Client: The target is a BrnT family toxin from Archaeoglobales.

Target sequence: MIEDTGGVNLKKYKLIWDEYNISHIAKHGLKVKEVEEAVNDKKRLIRKFKKRYMILGSAWGRIIVVILEKVKDGYYVVTARDATTSEKRLYKRR

Starting minibinder: STLERLARIKRTVQRQQRRLRRIEEEIAKAGLSEERREKLLMRVFDALFVLDALLAGVEEAEEEEEEAQAAAAQ

Predicted complex (target, then binder):
């Protein structure tokens, strides 16, 4: 049996929320809880470009993309959306 | 007006997102090996990542301008 010792991600992104970005993701049909869940998903995929991060993760079966920007006190949620069919396929192959 | 220009920029960004998603679909139909398909799709996803962030910035600028115009109308 292959042991999955990497199944627990000890690094947790401290997400920064304000009235604007909560309202912004709500326009995409997403709630704070879903974004928090996807970002902390043990099977998430992470891409980094400059100070921004794209996270492809699951919120109770809903596969979403979250864009974060690193700031002094954590990670500001720039936007979030549902994953495309190809992004879901990528997520599931992991 | 500033809002009109921002709306035009937003539509332009959204048009590029749609073009990239069409390329994504065309890659899926191309009959490529799974390895080659994944490599091309990852580049498309990188481009969409940049456009998603840009769109969010334009939308933030729209919100700020709407607030400024509302305040000026007081």
């Amino acid at each position: 049996m292959i042991e999955d010792t990497g199944g627990v991600n000890l690094k947790k992104y401290k997400l920064i929320w304000d009235e604007y970005n909560i309202s912004h993701i709500a326009k995409h049909g997403l709630k704070v809880k879903e974004v928090e869940e996807a970002v902390n998903d043990k099977k998430r995929l992470i891409r980094k470009f400059k100070k921004r991060y794209m996270i492809l993760g699951s919120a109770w079966g809903r596969i979403i993309v979250v864009i974060l920007e690193k700031v002094k006190d954590g990670y500001y949620v720039v936007t979030a959306r549902d994953a495309t069919t190809s992004e879901k396929r990528l997520y599931k192959r992991r | 007006s500033t809002l009109e220009r921002l709306a035009r920029i937003k539509r332009t960004v959204q048009r590029q997102q749609r073009r990239l998603r069409r390329i994504e679909e065309e890659i899926a139909k191309a009959g490529l090996s799974e390895e080659r398909r994944e490599k091309l799709l990852m580049r498309v996803f990188d481009a969409l990542f940049v456009l998603d962030a840009l769109l969010a910035g334009v939308e933030e600028a729209e919100e700020e301008e709407e607030e400024a115009q509302a305040a000026a109308a007081q």

Consultant: Every structure and effect on binding here is a computational judgement of a predicted interface, not a measurement.

Client: What does Glu24 to Ser do, in the binder's first helix?

Consultant: The modelled interface improves. The starting design cannot be placed reliably on the target, whereas this variant can, with Ser24 hydrogen bonding to the target's Ser86. A short, neutral hydroxyl side chain may fit there better than a long acid. This becomes the parent sequence.

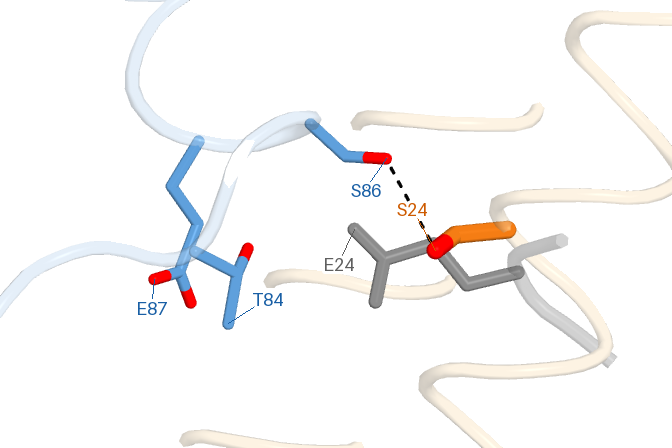
Glu24 to Ser, with the old side chain gray, the new one orange, and target Thr84, Ser86 and Glu87 blue. In every panel, a dashed line is a polar contact in that particular model; the discussion ignores those that don't recur across predictions.

Client: And Glu34 to Gln, in the second helix?

Consultant: That is a predicted loss. Glu34 lies against the target's Arg93 and forms a salt bridge with it, and with Gln the binder's placement becomes uncertain. Gln keeps roughly the same shape, so the missing negative charge is the likely cause.

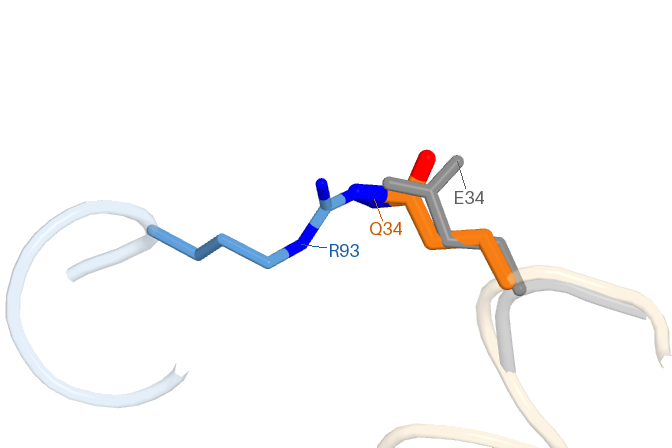
Glu34 to Gln, shown with target Arg93.

Client: What about Glu63 to Leu, further along that helix?

Consultant: It is predicted to bind worse. Glu63 rests against the target's Tyr20, while the Leu variant has no dependable binding mode. An aromatic neighbour does not necessarily call for a hydrophobic partner, and this spot may prefer a polar one.

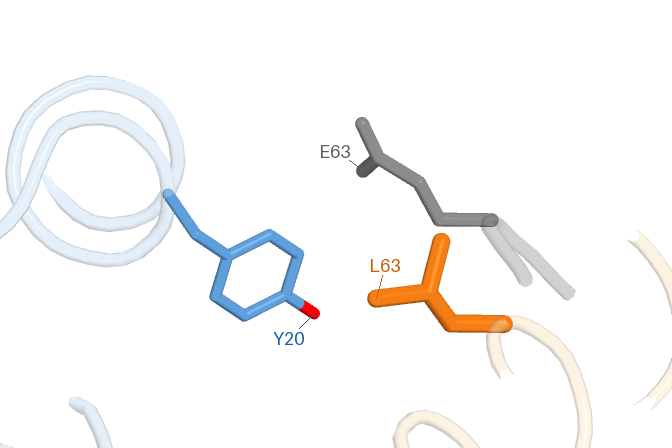
Glu63 to Leu, shown with target Tyr20.

Client: How does Asp46 to Glu fare, in the same helix?

Consultant: The modelled interface deteriorates. Glu keeps Asp's salt bridge to the target's Arg47 and adds contact with its Ile2, but the binder's Phe45 loses contact with Arg47. The longer acid may shift the arginine at that neighbour's expense.

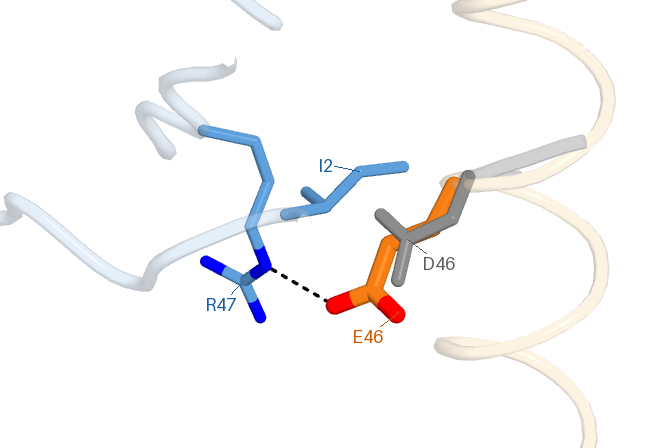
Asp46 to Glu, with target Ile2 and Arg47.

Client: Back in the first helix, what comes of Arg21 to Gln?

Consultant: A predicted loss. Both side chains sit against the target's Thr84, so the contacts do not explain the difference.

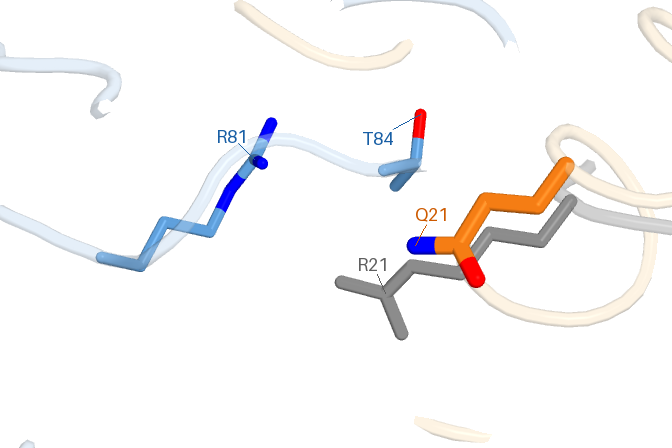
Arg21 to Gln, with target Arg81 and Thr84.

Client: And Phe49 to Met, in the second helix?

Consultant: This variant is predicted to bind worse. Phe49 nestles among the target's strand residues Arg47, Lys48, Phe49, Arg52, Tyr53, Met54 and Ile67. Met loses Lys48 and Ile67, although the binder's Val50 now meets the target's Phe49. A flexible chain probably fills this site less fully than a broad ring.

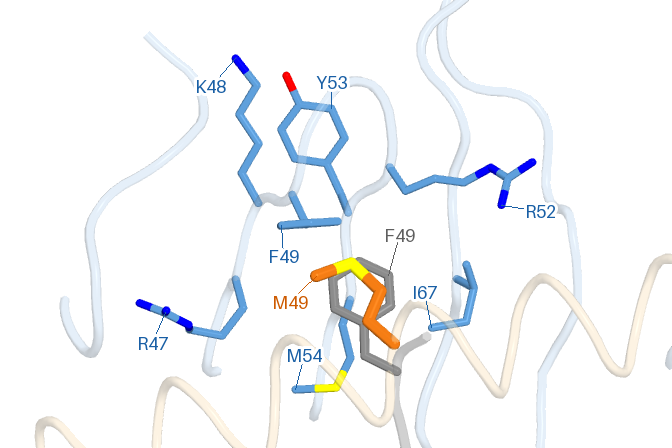
Binder Phe49 to Met, among target Arg47, Lys48, Phe49, Arg52, Tyr53, Met54 and Ile67.

Client: What happens with Asp46 to Tyr?

Consultant: The modelled interface deteriorates sharply, and the binder no longer has a credible position. Tyr removes the charge that pairs with the target's Arg47 and adds bulk, and either could contribute.

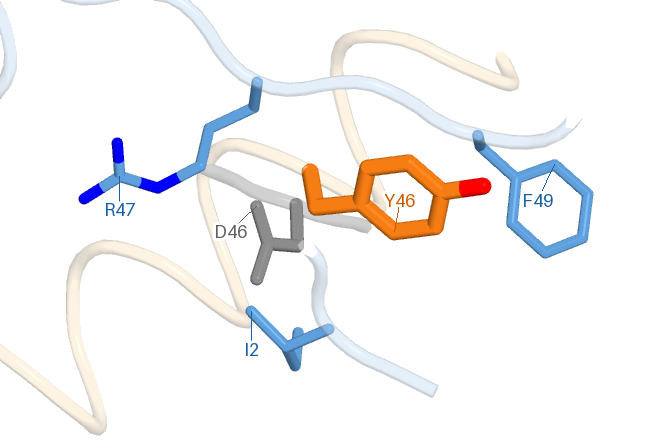
Asp46 to Tyr, with target Ile2, Arg47 and Phe49.

Client: Suppose Glu34 to Trp comes together with Glu59 to Asn?

Consultant: The predicted loss is large. In the parent sequence, these second-helix acids meet the target's Arg93 and His24 respectively, but the variant's docking is too uncertain to assign contacts. Losing the Arg93 salt bridge plausibly matters, as with Gln34, though the effects of the two edits cannot be separated.

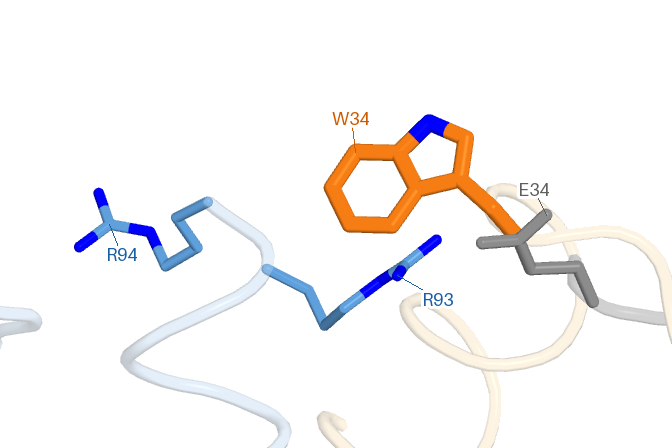
Glu34 to Trp, with target Arg93 and Arg94.

Client: What about Asp46 to Ala?

Consultant: It is predicted to bind far worse, again without a reliable placement. Small Ala and bulky Tyr both give up the salt bridge to the target's Arg47, while Glu keeps it and costs less. That pattern points to charge as the main requirement, with length secondary.

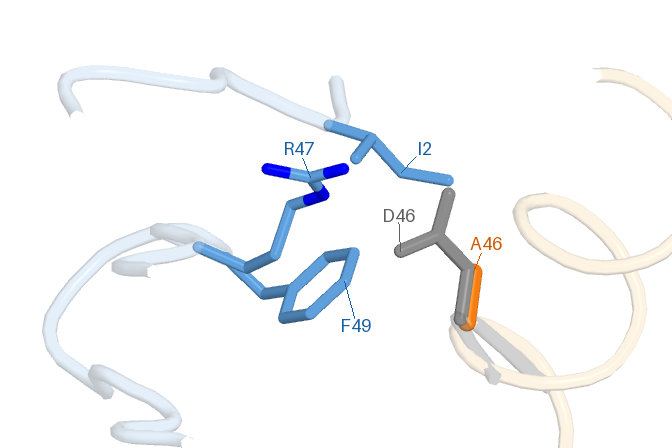
Asp46 to Ala, with target Ile2, Arg47 and Phe49.

Client: Next door, how does Phe45 to Trp do?

Consultant: The modelled interface deteriorates. Phe45 fits between the target's strand residues Leu45, Arg47, Met54 and Leu56 and its helix residues Glu87 and Leu90. With Trp, no convincing arrangement emerges, suggesting that this largely hydrophobic pocket lacks room for the bigger ring system.

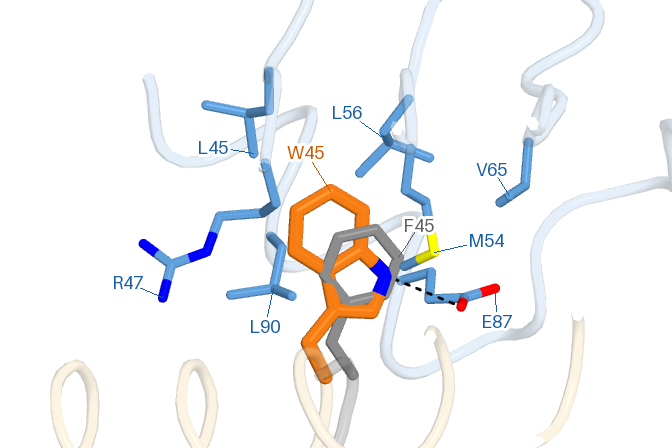
Phe45 to Trp, among target Leu45, Arg47, Met54, Leu56, Val65, Glu87 and Leu90.

Client: And Ala53 to Ser, also in the second helix?

Consultant: That gives a predicted gain. Ala simply rests against the target's Arg52, whereas Ser hydrogen bonds to it. The hydroxyl seems to offer the arginine a polar partner for little added bulk. Ser53 joins Ser24 in the parent sequence.

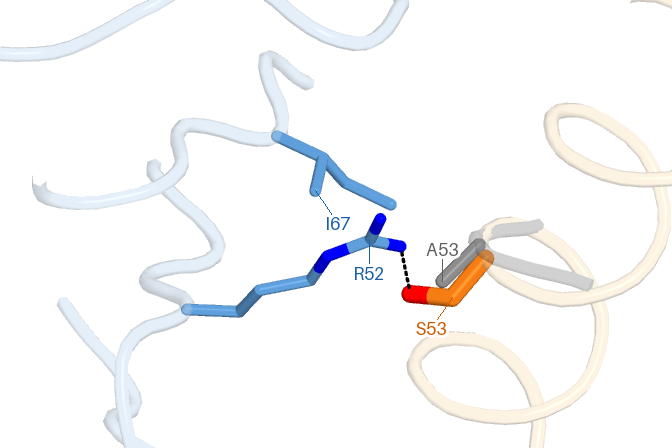
Ala53 to Ser, with target Arg52 and Ile67.

Client: What do Asp52 to Ser and Glu60 to Met do together, along that helix?

Consultant: The pair is predicted to bind worse. Asp52 contacts the target's Ile67 and forms a salt bridge with its Arg81, while Ser only grazes those residues and nearby Thr79. Met60 keeps Glu's contact with the target's Tyr20. The lost salt bridge is a plausible cause, but neither edit appears alone.

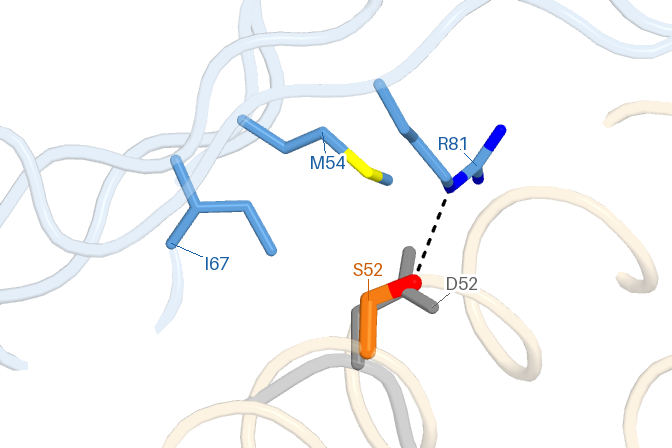
Asp52 to Ser, with target Met54, Ile67 and Arg81.

Client: What about reversing a charge, Arg21 to Glu?

Consultant: The result is a predicted loss. Arg21 touches the target's Thr84 and sits near its similarly charged Arg81. Glu removes that pairing and hydrogen bonds to the target's Thr84 and Ser86, including the Ser86 backbone. However, the binder's Ser24 loses its own bond to Ser86, and its Leu41 loses contact with the target's Leu90. The new bonds may not repay what they displace.

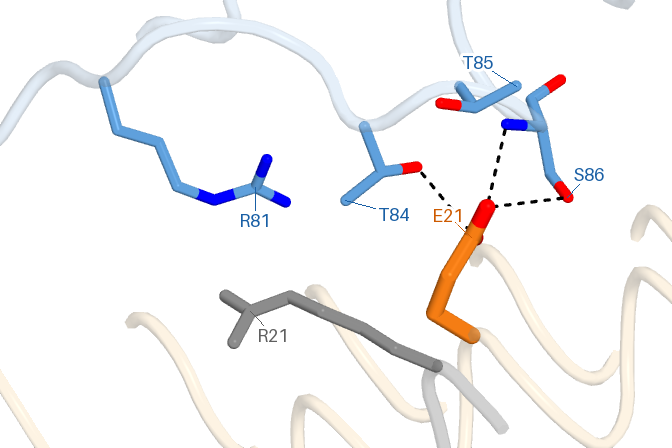
Arg21 to Glu, with target Arg81, Thr84, Thr85 and Ser86.

Client: How about Gly57 to Asp, in the second helix?

Consultant: The modelled interface improves. Gly has no consistent partner, while Asp forms a salt bridge with the target's Arg52. Replacing glycine may also steady the helix. These benefits apparently outweigh two side effects: binder Arg37 comes near the target's positive Arg89, and binder Glu60 slips away from the target's Tyr20. Asp57 enters the parent sequence.

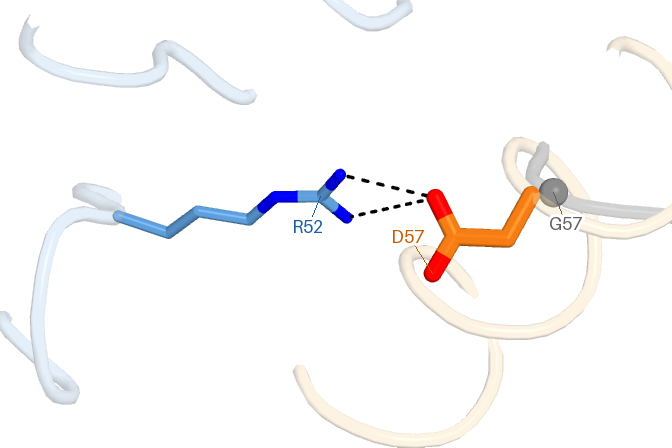
Gly57 to Asp, shown with target Arg52.

Client: And Leu41 to Gly with Val50 to Glu, in the same helix?

Consultant: Together they bring a predicted loss. Leu41 leans on the target's Leu90, which Gly hardly reaches. Val50 only brushes the target's Ile2, while Glu lies against the target's Phe49. Lost hydrophobic contact and a more flexible helix could explain it, though Glu50 may share the blame.

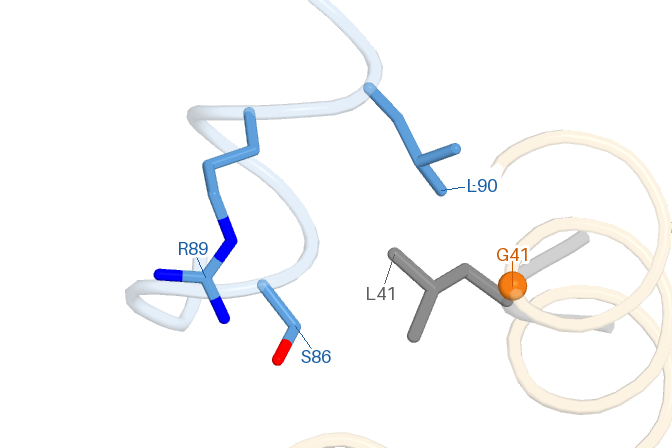
Leu41 to Gly, with target Ser86, Arg89 and Leu90.

Client: What follows from Met42 to Leu plus Phe49 to Val?

Consultant: The modelled interface deteriorates. Met42, in the second helix, reaches the target's Leu45, Arg47 and Leu90, but Leu retains only Arg47. Of the broad target patch under the ring, Val49 retains only Met54. Binder Phe45 also trades target Met54 for Val65, and binder Asp52 settles against target Arg81. Both shorter, branched side chains probably leave space unfilled, although their shares of the loss are unknown.

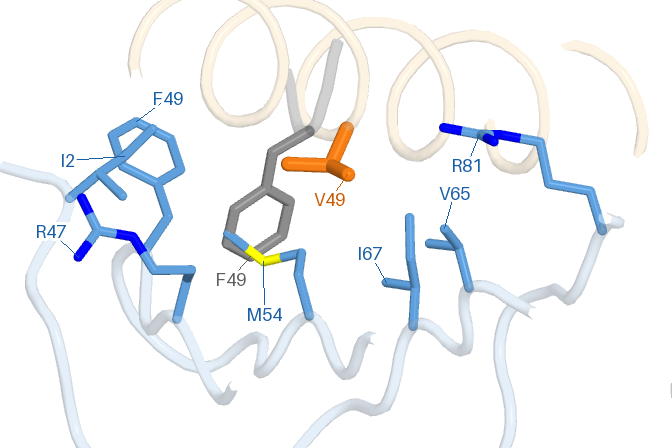
Binder Phe49 to Val, with target Ile2, Arg47, Phe49, Met54, Val65, Ile67 and Arg81.

Client: What about Glu60 to Arg together with Glu63 to His?

Consultant: This variant is predicted to bind better. Glu60 only skims the target's Tyr20, whereas Arg lies against it and hydrogen bonds to the target's Tyr76. His63 preserves Glu's contact with Tyr20. Both new side chains have flat, polar groups that can suit a tyrosine ring, but the credit belongs to the pair. Both stay in the parent sequence.

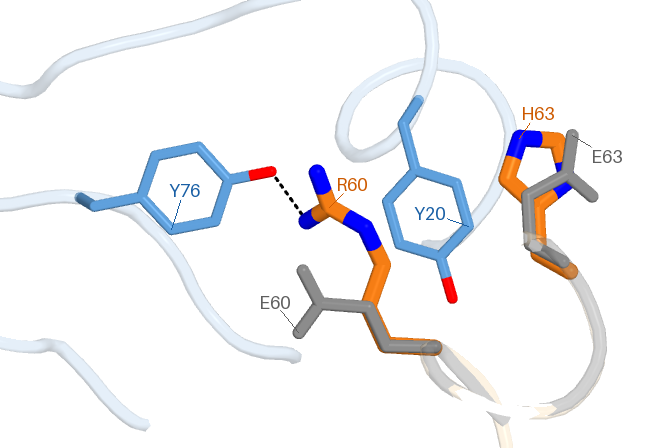
Glu60 to Arg and Glu63 to His, with target Tyr20 and Tyr76.

Client: And Glu38 to Asp with Leu48 to Thr, in the second helix?

Consultant: Predicted binding is essentially unchanged. Asp38 keeps the salt bridge to the target's Arg93, and Thr48, like Leu, makes only glancing contact with the target's Met54, Arg81 and Glu87. The preserved contacts probably explain the tolerance, and the parent sequence stays as it is.

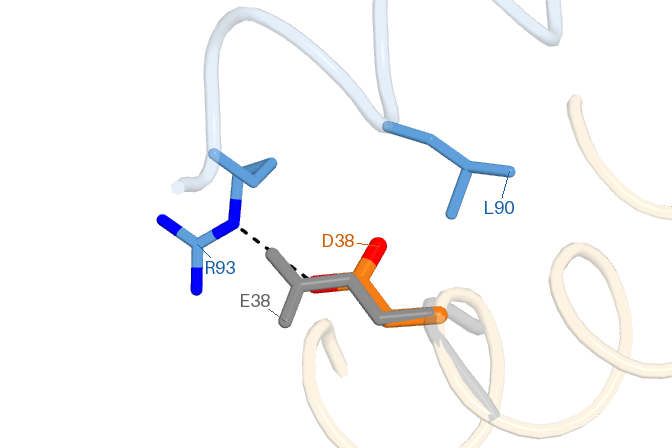
Glu38 to Asp, with target Leu90 and Arg93.

Client: What does Phe49 to Pro do to the binder?

Consultant: It causes a large predicted loss. Of the ring's target partners, Pro keeps only Phe49 and Met54. Binder Leu41 also loses target Leu90, and binder Met42 loses target Leu45 and Arg47. New contacts from binder Asp52 to target Arg81, and from binder Ser53 to target Phe49 and Arg52, do not compensate. Proline lacks a backbone hydrogen bond donor, so it probably distorts the helix as well as vacating the site.

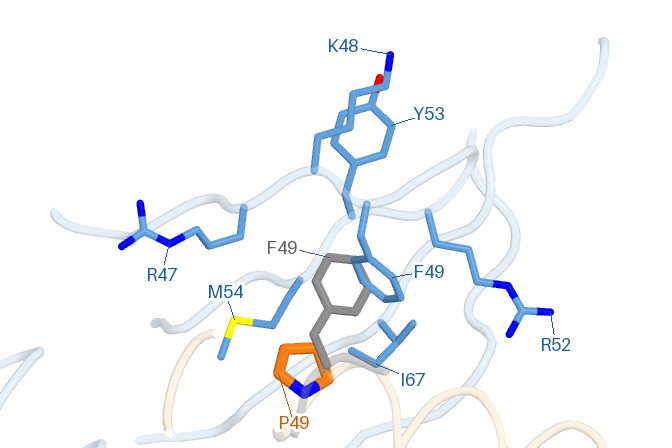
Binder Phe49 to Pro, among target Arg47, Lys48, Phe49, Arg52, Tyr53, Met54 and Ile67.

Client: Which design comes out best overall?

Consultant: The one combining Glu24 to Ser, Ala53 to Ser, Gly57 to Asp, Glu60 to Arg and Glu63 to His. It is predicted to bind far better than the start, with a confidently modelled interface.

Its sequence: STLERLARIKRTVQRQQRRLRRISEEIAKAGLSEERREKLLMRVFDALFVLDSLLADVERAEHEEEEAQAAAAQ

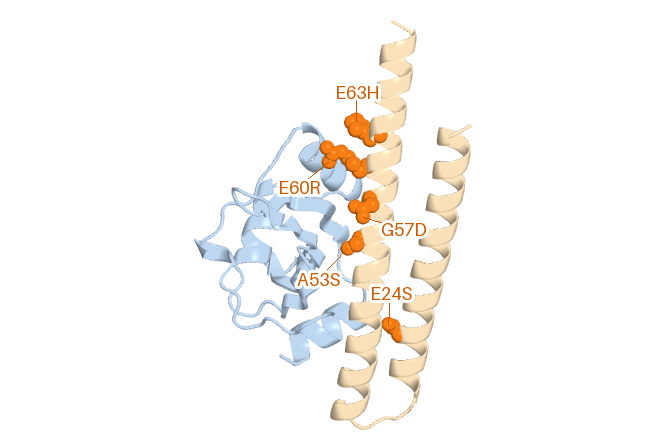
The final complex, with the target pale blue, the binder pale orange and side chains that differ from the start as orange spheres.

Client: So what does this target want from a binder?

Consultant: The predictions favor an interface carried by the second helix, with a hydrophobic centre. Binder Phe45 and Phe49 cover the target's strands around Met54, while Leu41 and Met42 reach its Leu90.

Around that centre, they favor acids facing the target's arginines: binder Glu34 and Glu38 with Arg93, Asp46 with Arg47, Asp52 with Arg81, and Asp57 with Arg52. Position 46 appears to need both the charge and Asp's short reach.

Further along, binder Arg60 and His63 together suit the target's Tyr20 and Tyr76. Arg is preferred over Gln or Glu at binder position 21. Serine is favored at 24 and 53, although neither serine's hydrogen bond is among the final model's contacts.

The predictions argue against resizing either central phenylalanine, removing the charge at 34 or 46, placing Leu at 63, or putting proline, and possibly glycine, into the contact helix. They also caution against adding a contact that displaces a neighbour's.